The target is UPF0102 protein UX39_C0002G0045 from Candidatus Magasanikbacteria.

Target sequence: MAQGGNTKLTLGRWGEEQAAHYIRGLGFNVLERNFFARVGELDIVAQRHGVLNFFEVKTRRNASHGTHESVTAGKRHRFACAVRVYLQRRRVPHDHPCQCGVITVVGFPGGPCAITLWYLSTFDLTWF

Starting nanobody (VHH) binder, numbered sequentially along the chain: EVQLVESGGGLVQAGGSLRLSCVASGIDIEGDFMAWYRQPPGNERDWVATIYGDSIGYADSVKGRFTVSRDNAKNTLYLQMNSLEPEDTATYYCWDLFESIWGQGTLVTVSS

The two are predicted to dock like this:
């Protein structure tokens, strides 16, 4: 086999796979992954009971004291912009139920894996 | 050339029932994320119900009275509406997420 890079997942790719498996276990169906727009990206688009869910996945090898400060305003802005682009491209009606959240994955391939899901308020996303 | 065509609307007395159909062409609706919406006269469209595989969701205002279903052989989405109220008067639309398309709508009028 070539260098380990071709057979290894990056930590981020591994984390996204774990997040997808995690939410499937919670009863979500994954509709799309890695939606890209010029202004940003959505890691996972999912649904449960007709509610569209947009998730950003954050992966860390270790838990740390500073985890509560890991999201910058710039990353939040790009995430929110990508959600807006998605809704527009899919012609999603104004009042369709939607939620946005962050999935945090702590661990690494072959080791521990701890996953949490945090829903975001509208104040966190600067809608419109 | 993908199309969604709703039918089955009409005038019905309060307490009555109707079944709406949304016939799809140019796509296979099996496994699609689809929804029903309604637009009351002079108002914006409101979400009614969604179906994706066996996963179904309903708006609170219709839960227990409306049932969404799908017939894959006929490529048709249904909305069974029971215990209709005058507030259910609206043009009903079907929508497909993956194709990003709407039907033309079918009018339901519920008289008191």
């Amino acid at each position: 086999m070539a260098q380990g890079g071709n057979t290894k997942l990056t930590l981020g790719r591994w984390g996204e796979e774990q997040a997808a498996h995690y939410i499937r276990g919670l009863g979500f169906n994954v509709l799309e992954r890695n939606f890209f727009a010029r202004v940003g990206e959505l890691d996972i688009v999912a649904q449960r009971h007709g509610v569209l869910n947009f998730f950003e996945v954050k992966t860390r090898r270790n838990a740390s004291h500073g985890t509560h400060e890991s999201v910058t305003a710039g990353k939040r802005h790009r995430f929110a912009c990508a959600v807006r682009v998605y809704l527009q491209r899919r012609r999603v009606p104004h009042d369709h139920p939607c939620q946005c959240g962050v999935i945090t994955v702590v661990g690494f391939p072959g080791g521990p894996c701890a996953i949490t899901l945090w829903y975001l308020s509208t104040f966190d996303l600067t809608w419109f | 050339e993908v199309q969604l065509v709703e039918s089955g609307g009409g005038l019905v007395q309060a307490g009555g029932s109707l079944r709406l159909s949304c016939v799809a062409s140019g796509i296979d609706i099996e496994g699609d994320f689809m929804a029903w919406y309604r637009q009351p006269p002079g108002n914006e469209r409101d979400w009614v119900a969604t179906i994706y595989g066996d996963s179904i969701g309903y708006a609170d205002s219709v839960k227990g009275r409306f049932t969404v279903s799908r017939d894959n052989a006929k490529n048709t989405l249904y909305l069974q509406m029971n215990s209709l109220e005058p507030e259910d008067t609206a043009t009903y639309y079907c929508w497909d997420l993956f194709e990003s398309i709407w039907g033309q709508g079918t009018l339901v009028t519920v008289s008191s």

All structures and binding effects described here are computational predictions, with no experimental measurement behind them.

## Trial 1

The binder mutations are G to D at position 57 (CDR2) and F to V at position 98 (CDR3). G57 grazes target H49 and G50, while F98 packs against target L31 and hydrogen-bonds through its backbone to target R90. As far as binding goes, the pair is predicted to be strongly detrimental, so the starting design remains the baseline.

D57 gains a hydrogen bond to the target G50 backbone, but V98 no longer reaches target L31, and binder W47 loses its contacts with target D95 and P97. These losses may outweigh the gain.

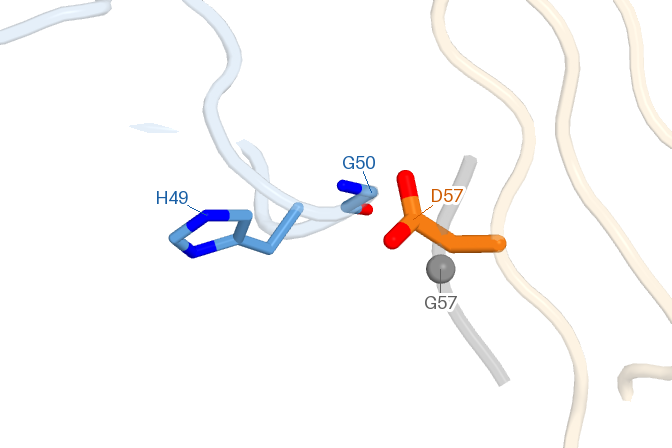
G to D at binder position 57 beside target H49 and G50, with the old side chain in gray, the new in orange and target residues in blue. The close-ups each come from a single predicted structure, whose polar contacts are dashed; some don't hold up in repeat predictions, and the text doesn't count them.

## Trial 2

F changes to Y at position 33 (CDR1), and I to T at position 56 (CDR2). F33 rests against target L31, Q47, L52 and H96; I56 only brushes target H49. For binding to the target, the pair is predicted to be beneficial, and both mutations enter the baseline.

Y33 keeps the ring's packing and adds hydrogen bonds to target H96 and the target G50 backbone. T56 stays peripheral, so the new hydroxyl at 33 is a plausible explanation, although it is not tested alone.

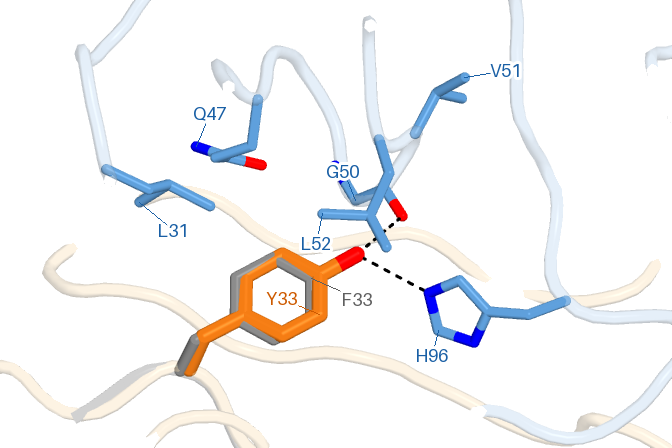
F to Y at binder position 33, with target L31, Q47, G50, L52 and H96.

## Trial 3

Y changes to L at position 33, and L to F at position 97 (CDR3). Y33 makes the contacts just described, and L97 lies against target R90. The variant is expected to lose much of its affinity and is discarded.

F97 reaches further, adding target L31, L52 and Y86, but L33 retains only target L31 and Q47 and forms no hydrogen bonds. Extra packing from CDR3 apparently cannot replace what tyrosine supplies.

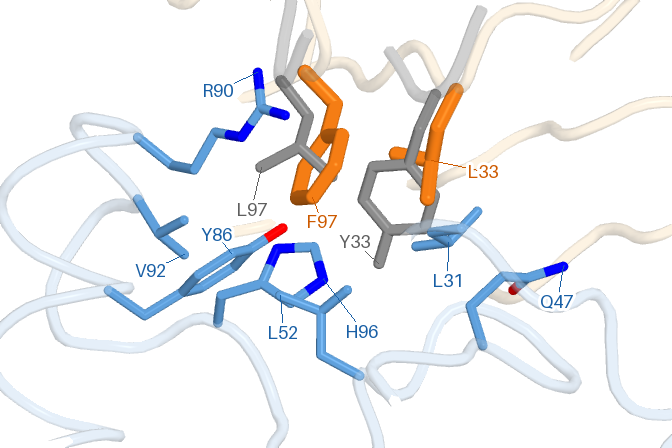
Y to L at binder position 33 and L to F at 97, with target L31, Q47, L52, Y86, R90 and H96.

## Trial 4

W changes to S at position 95 (CDR3), and F to E at position 98. W95 packs on target V92 and H96 and hydrogen-bonds to the backbone of target R90 and R91; F98 covers target L31. With both mutations, modelled binding drops sharply, and the baseline stands.

No reliable complex is predicted. Replacing two aromatic rings with polar groups probably removes too much nonpolar contact.

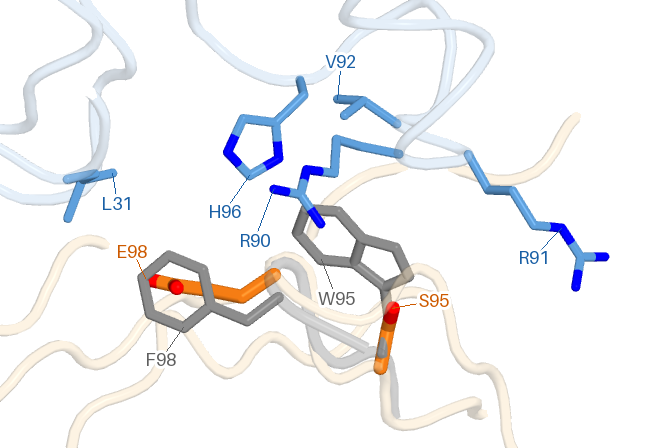
W to S at binder position 95 and F to E at 98, laid onto the baseline pose near target L31, R90, R91, V92 and H96.

## Trial 5

Y changes to F at position 33, and G to F at position 57. The Y33 hydroxyl bonds to target G50 and H96, and G57 barely meets target H49. The variant is predicted to bind far less avidly than the baseline and is dropped.

Its placement on the target is uncertain. Since the starting design docks with F33, the missing hydroxyl seems an insufficient explanation, and a rigid ring at 57 may fit poorly.

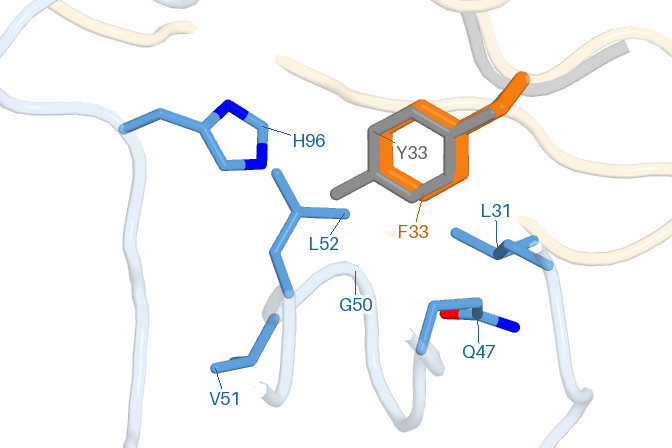
Y to F at binder position 33, with target L31, Q47, G50, L52 and H96.

## Trial 6

In CDR2, Y changes to I at position 52, and S to H at position 55. Y52 lies across target N29, L31 and Q47, while S55 hydrogen-bonds to target Q47 and the target H49 backbone. As far as binding goes, the computed effect is strongly detrimental, and neither mutation is kept.

I52 packs only on target Q47, which H55 scarcely reaches. Losing the hydrogen bonds of a compact polar residue at 55 may account for part of the decline.

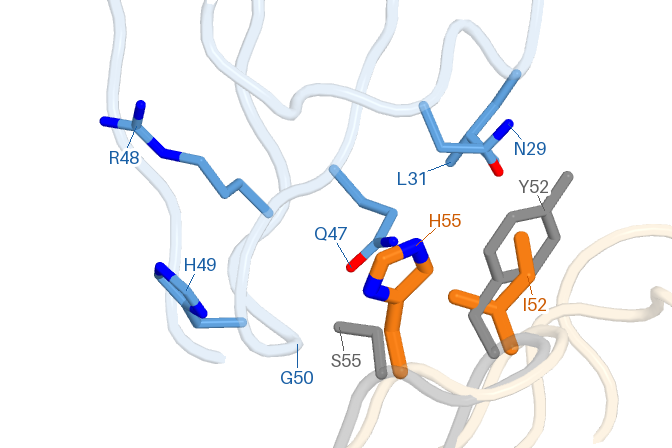
Y to I at binder position 52 and S to H at 55, with target N29, L31, Q47 and H49.

## Trial 7

S changes to D at position 55, and S to A at position 100 (CDR3). S55 bonds to target Q47 and the target H49 backbone; S100 touches target R90 and bonds to the target R89 backbone. For binding to the target, the predicted effect is beneficial, and this variant becomes the baseline.

D55 preserves serine's hydrogen bonds and also engages the target H49 side chain, a suitable partner for a carboxylate. A100 gives up its hydrogen bond but packs on target R90 and R91. Either mutation could contribute.

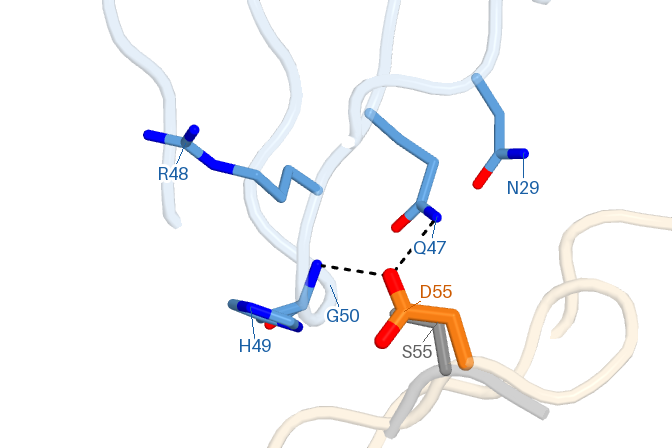
S to D at binder position 55, with target Q47, R48, H49 and G50.

## Trial 8

Y changes to Q at position 33, and F to Y at position 98. Both original rings contact target L31, and Y33 also reaches target Q47, G50, L52 and H96. A large loss of affinity is predicted, leaving the baseline unchanged.

The model finds no convincing binding mode. Glutamine can hydrogen-bond but probably cannot reproduce the broad packing of a ring; the effect of Y98 cannot be separated.

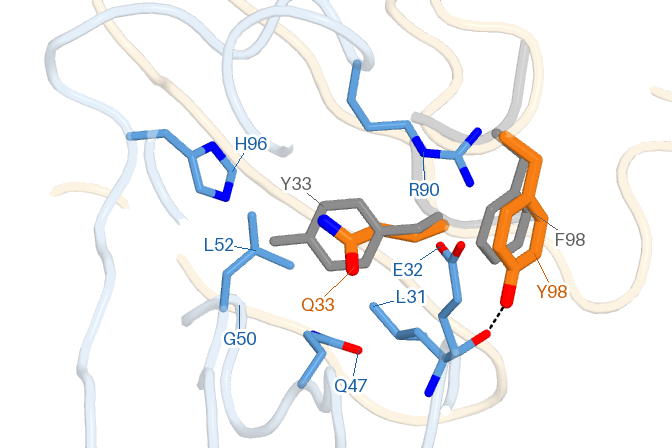
Y to Q at binder position 33 and F to Y at 98, with target L31, Q47, L52, R90 and H96.

## Trial 9

Y changes to V at position 52, and F to H at position 98. Y52 spans target N29, L31 and Q47, and F98 also leans on target L31. With this pair, binding drops in the model, and the variant is set aside.

V52 retains only target Q47, and H98 only the backbone bond to target R90. Both positions thus let go of target L31, plausibly leaving this hydrophobic side chain less well covered.

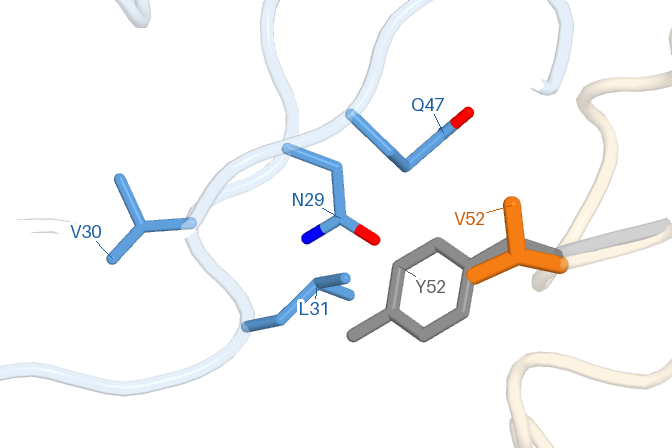
Y to V at binder position 52, with target N29, V30, L31 and Q47.

## Trial 10

Y changes to S at position 52, and T to V at position 56. Y52 contacts target N29, L31 and Q47, whereas T56 skims target H49 and G50. The variant is expected to bind about as well as the baseline, which is retained.

S52 loses target L31 but hydrogen-bonds to target N29, and V56 remains marginal. A ring at 52 therefore appears dispensable, perhaps because the new bond compensates while binder F98 still covers target L31.

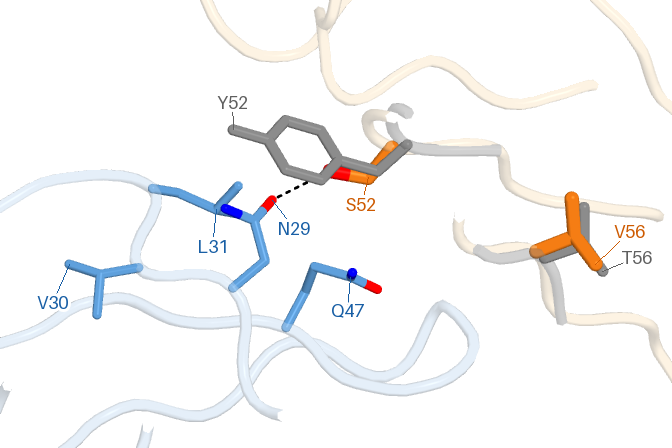
Y to S at binder position 52 and T to V at 56, with target N29, V30, L31 and Q47.

## Trial 11

Y changes to H at position 33, and G to M at position 57. Y33 bridges target L31, Q47, G50, L52 and H96; G57 lightly touches target H49 and G50. As far as binding goes, the pair is modelled as highly detrimental and is not adopted.

No dependable pose emerges. Histidine may be too short to make tyrosine's hydrogen bonds, though M57 could also interfere.

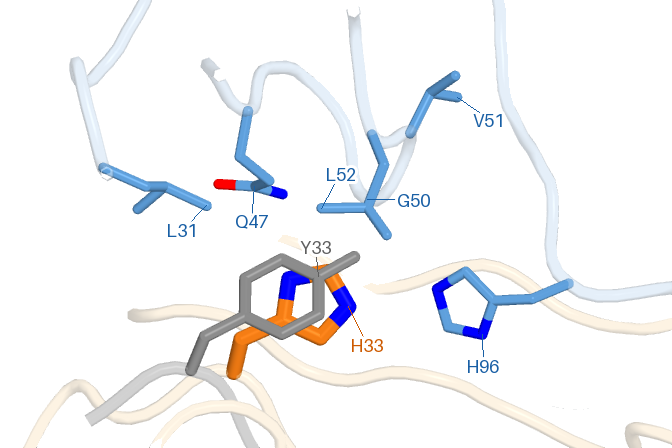
Y to H at binder position 33, with target L31, Q47, G50, L52 and H96.

## Trial 12

Y changes to R at position 52, and D back to S at position 55. Y52 packs on target N29, L31 and Q47, and D55 bonds to target Q47 and H49. For binding to the target, the pair is predicted to be strongly detrimental, so the baseline holds.

R52 loses target N29, and S55 loses the bond to the target H49 side chain. These modest contact changes do not fully explain so large a decline.

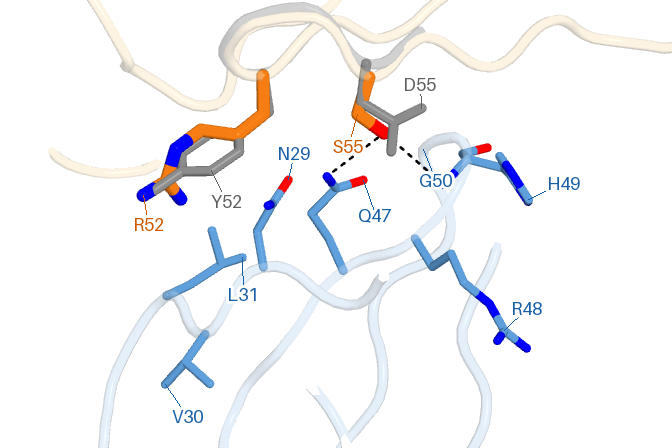
Y to R at binder position 52 and D to S at 55, with target N29, L31, Q47 and H49.

## Trial 13

Y changes to S at position 33, and G to D at position 57. Y33 sits among target L31, Q47, L52 and H96, with G57 at the fringe of target H49 and G50. The variant is expected to lose substantial affinity and is not carried forward.

It cannot be docked with confidence. Serine keeps a hydroxyl but presumably lacks the reach and surface of tyrosine, and D57 also accompanies the decline in trial 1.

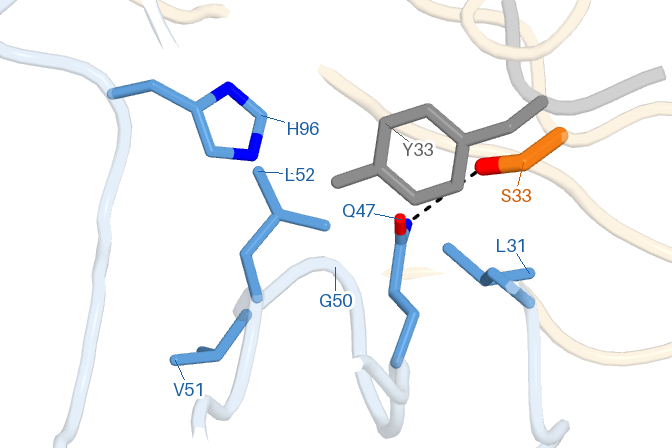
Y to S at binder position 33, with target L31, Q47, G50, L52 and H96.

## Trial 14

Y changes to R at position 33, and F to E at position 98. The two rings share target L31, and Y33 also packs on target Q47, L52 and H96. With these mutations, computed binding falls steeply, and the baseline is kept.

The complex is poorly defined. Charged side chains are probably costly to bury against the target's leucines.

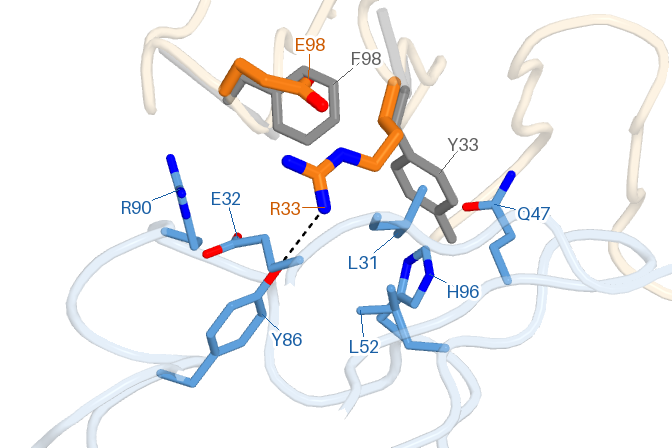
Y to R at binder position 33 and F to E at 98, with target L31, Q47, L52, R90 and H96.

## Trial 15

Y changes to R at position 52, and D to R at position 55. Y52 covers target N29, L31 and Q47, while D55 engages target Q47 and H49. The variant is predicted to bind much less avidly than the baseline and is discarded.

No trustworthy pose is obtained. Two long, positive side chains may crowd this patch, and arginine cannot accept hydrogen bonds as aspartate does.

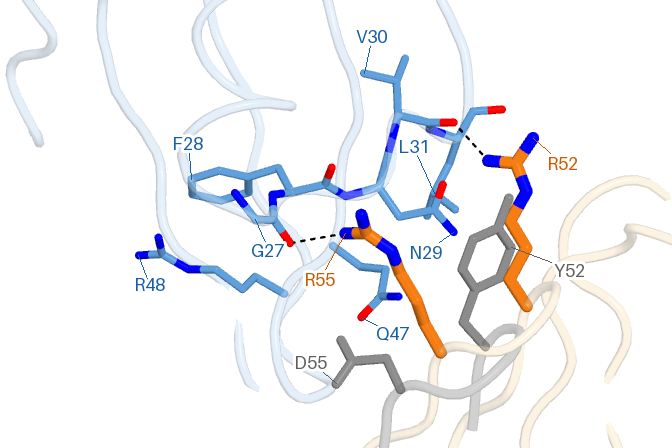
Y to R at binder position 52 and D to R at 55, with target N29, L31, Q47 and R48.

## Trial 16

T changes to K at position 56, and G to L at position 57. Both original residues make only glancing contact with target H49 and G50. As far as binding goes, the pair is predicted to be roughly neutral, and the baseline stays.

K56 remains peripheral. L57 packs on target G50 and P97, but binder D55 loses its bond to the target H49 side chain, among other small shifts, so gains and losses may cancel. Position 57 can evidently accommodate some bulk.

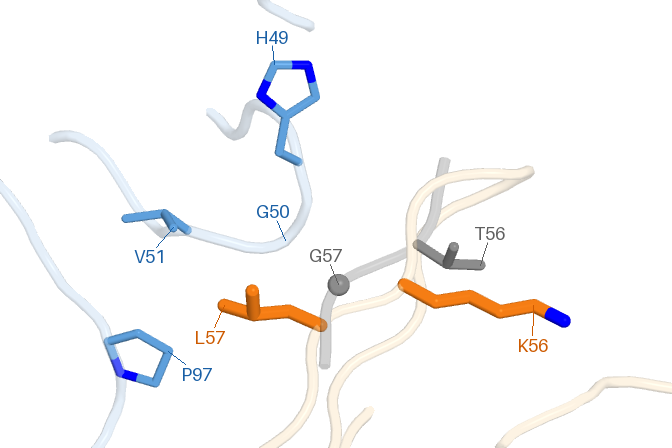
T to K at binder position 56 and G to L at 57, with target H49, G50, V51 and P97.

## Final design and target preferences

The best design is the trial 7 variant, carrying F to Y at 33, S to D at 55, I to T at 56 and S to A at 100. It has a confidently modelled interface and is predicted to bind far better than the start.

Final sequence: EVQLVESGGGLVQAGGSLRLSCVASGIDIEGDYMAWYRQPPGNERDWVATIYGDDTGYADSVKGRFTVSRDNAKNTLYLQMNSLEPEDTATYYCWDLFEAIWGQGTLVTVSS

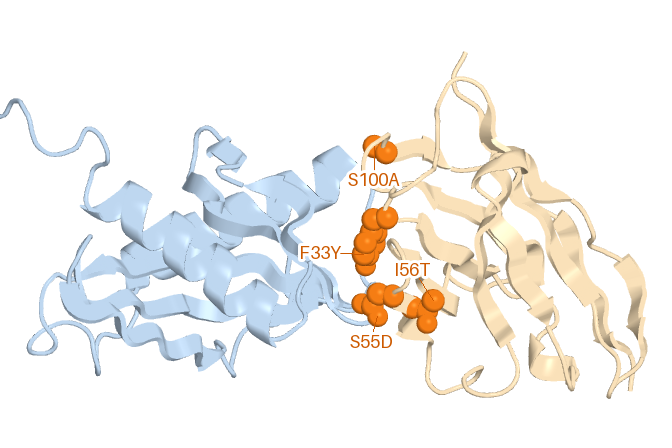
The final complex, with the target in pale blue, the binder in pale orange and side chains that differ from the start as orange spheres.

The predictions favor tyrosine at binder position 33, with its ring against target L31, Q47, L52 and H96 and its hydroxyl bonded to target H96 and the target G50 backbone. They also favor a short hydrogen-bond acceptor, aspartate, at 55, facing target Q47 and H49. In CDR3, the favored designs keep W95 against target V92, F98 against target L31, and L97 and A100 along target R90. Binder framework residues Y37, W47 and W102, never varied here, contact the target loop from R91 to P97.

Binder position 56 tolerates varied side chains, 52 accepts tyrosine or serine, and 57 accepts glycine or leucine. The predictions disfavor replacing binder Y33, W95 or F98, and placing arginine at 52, histidine or arginine at 55, or aspartate, phenylalanine or methionine at 57. Because every trial pairs two mutations, each single-position preference remains an inference.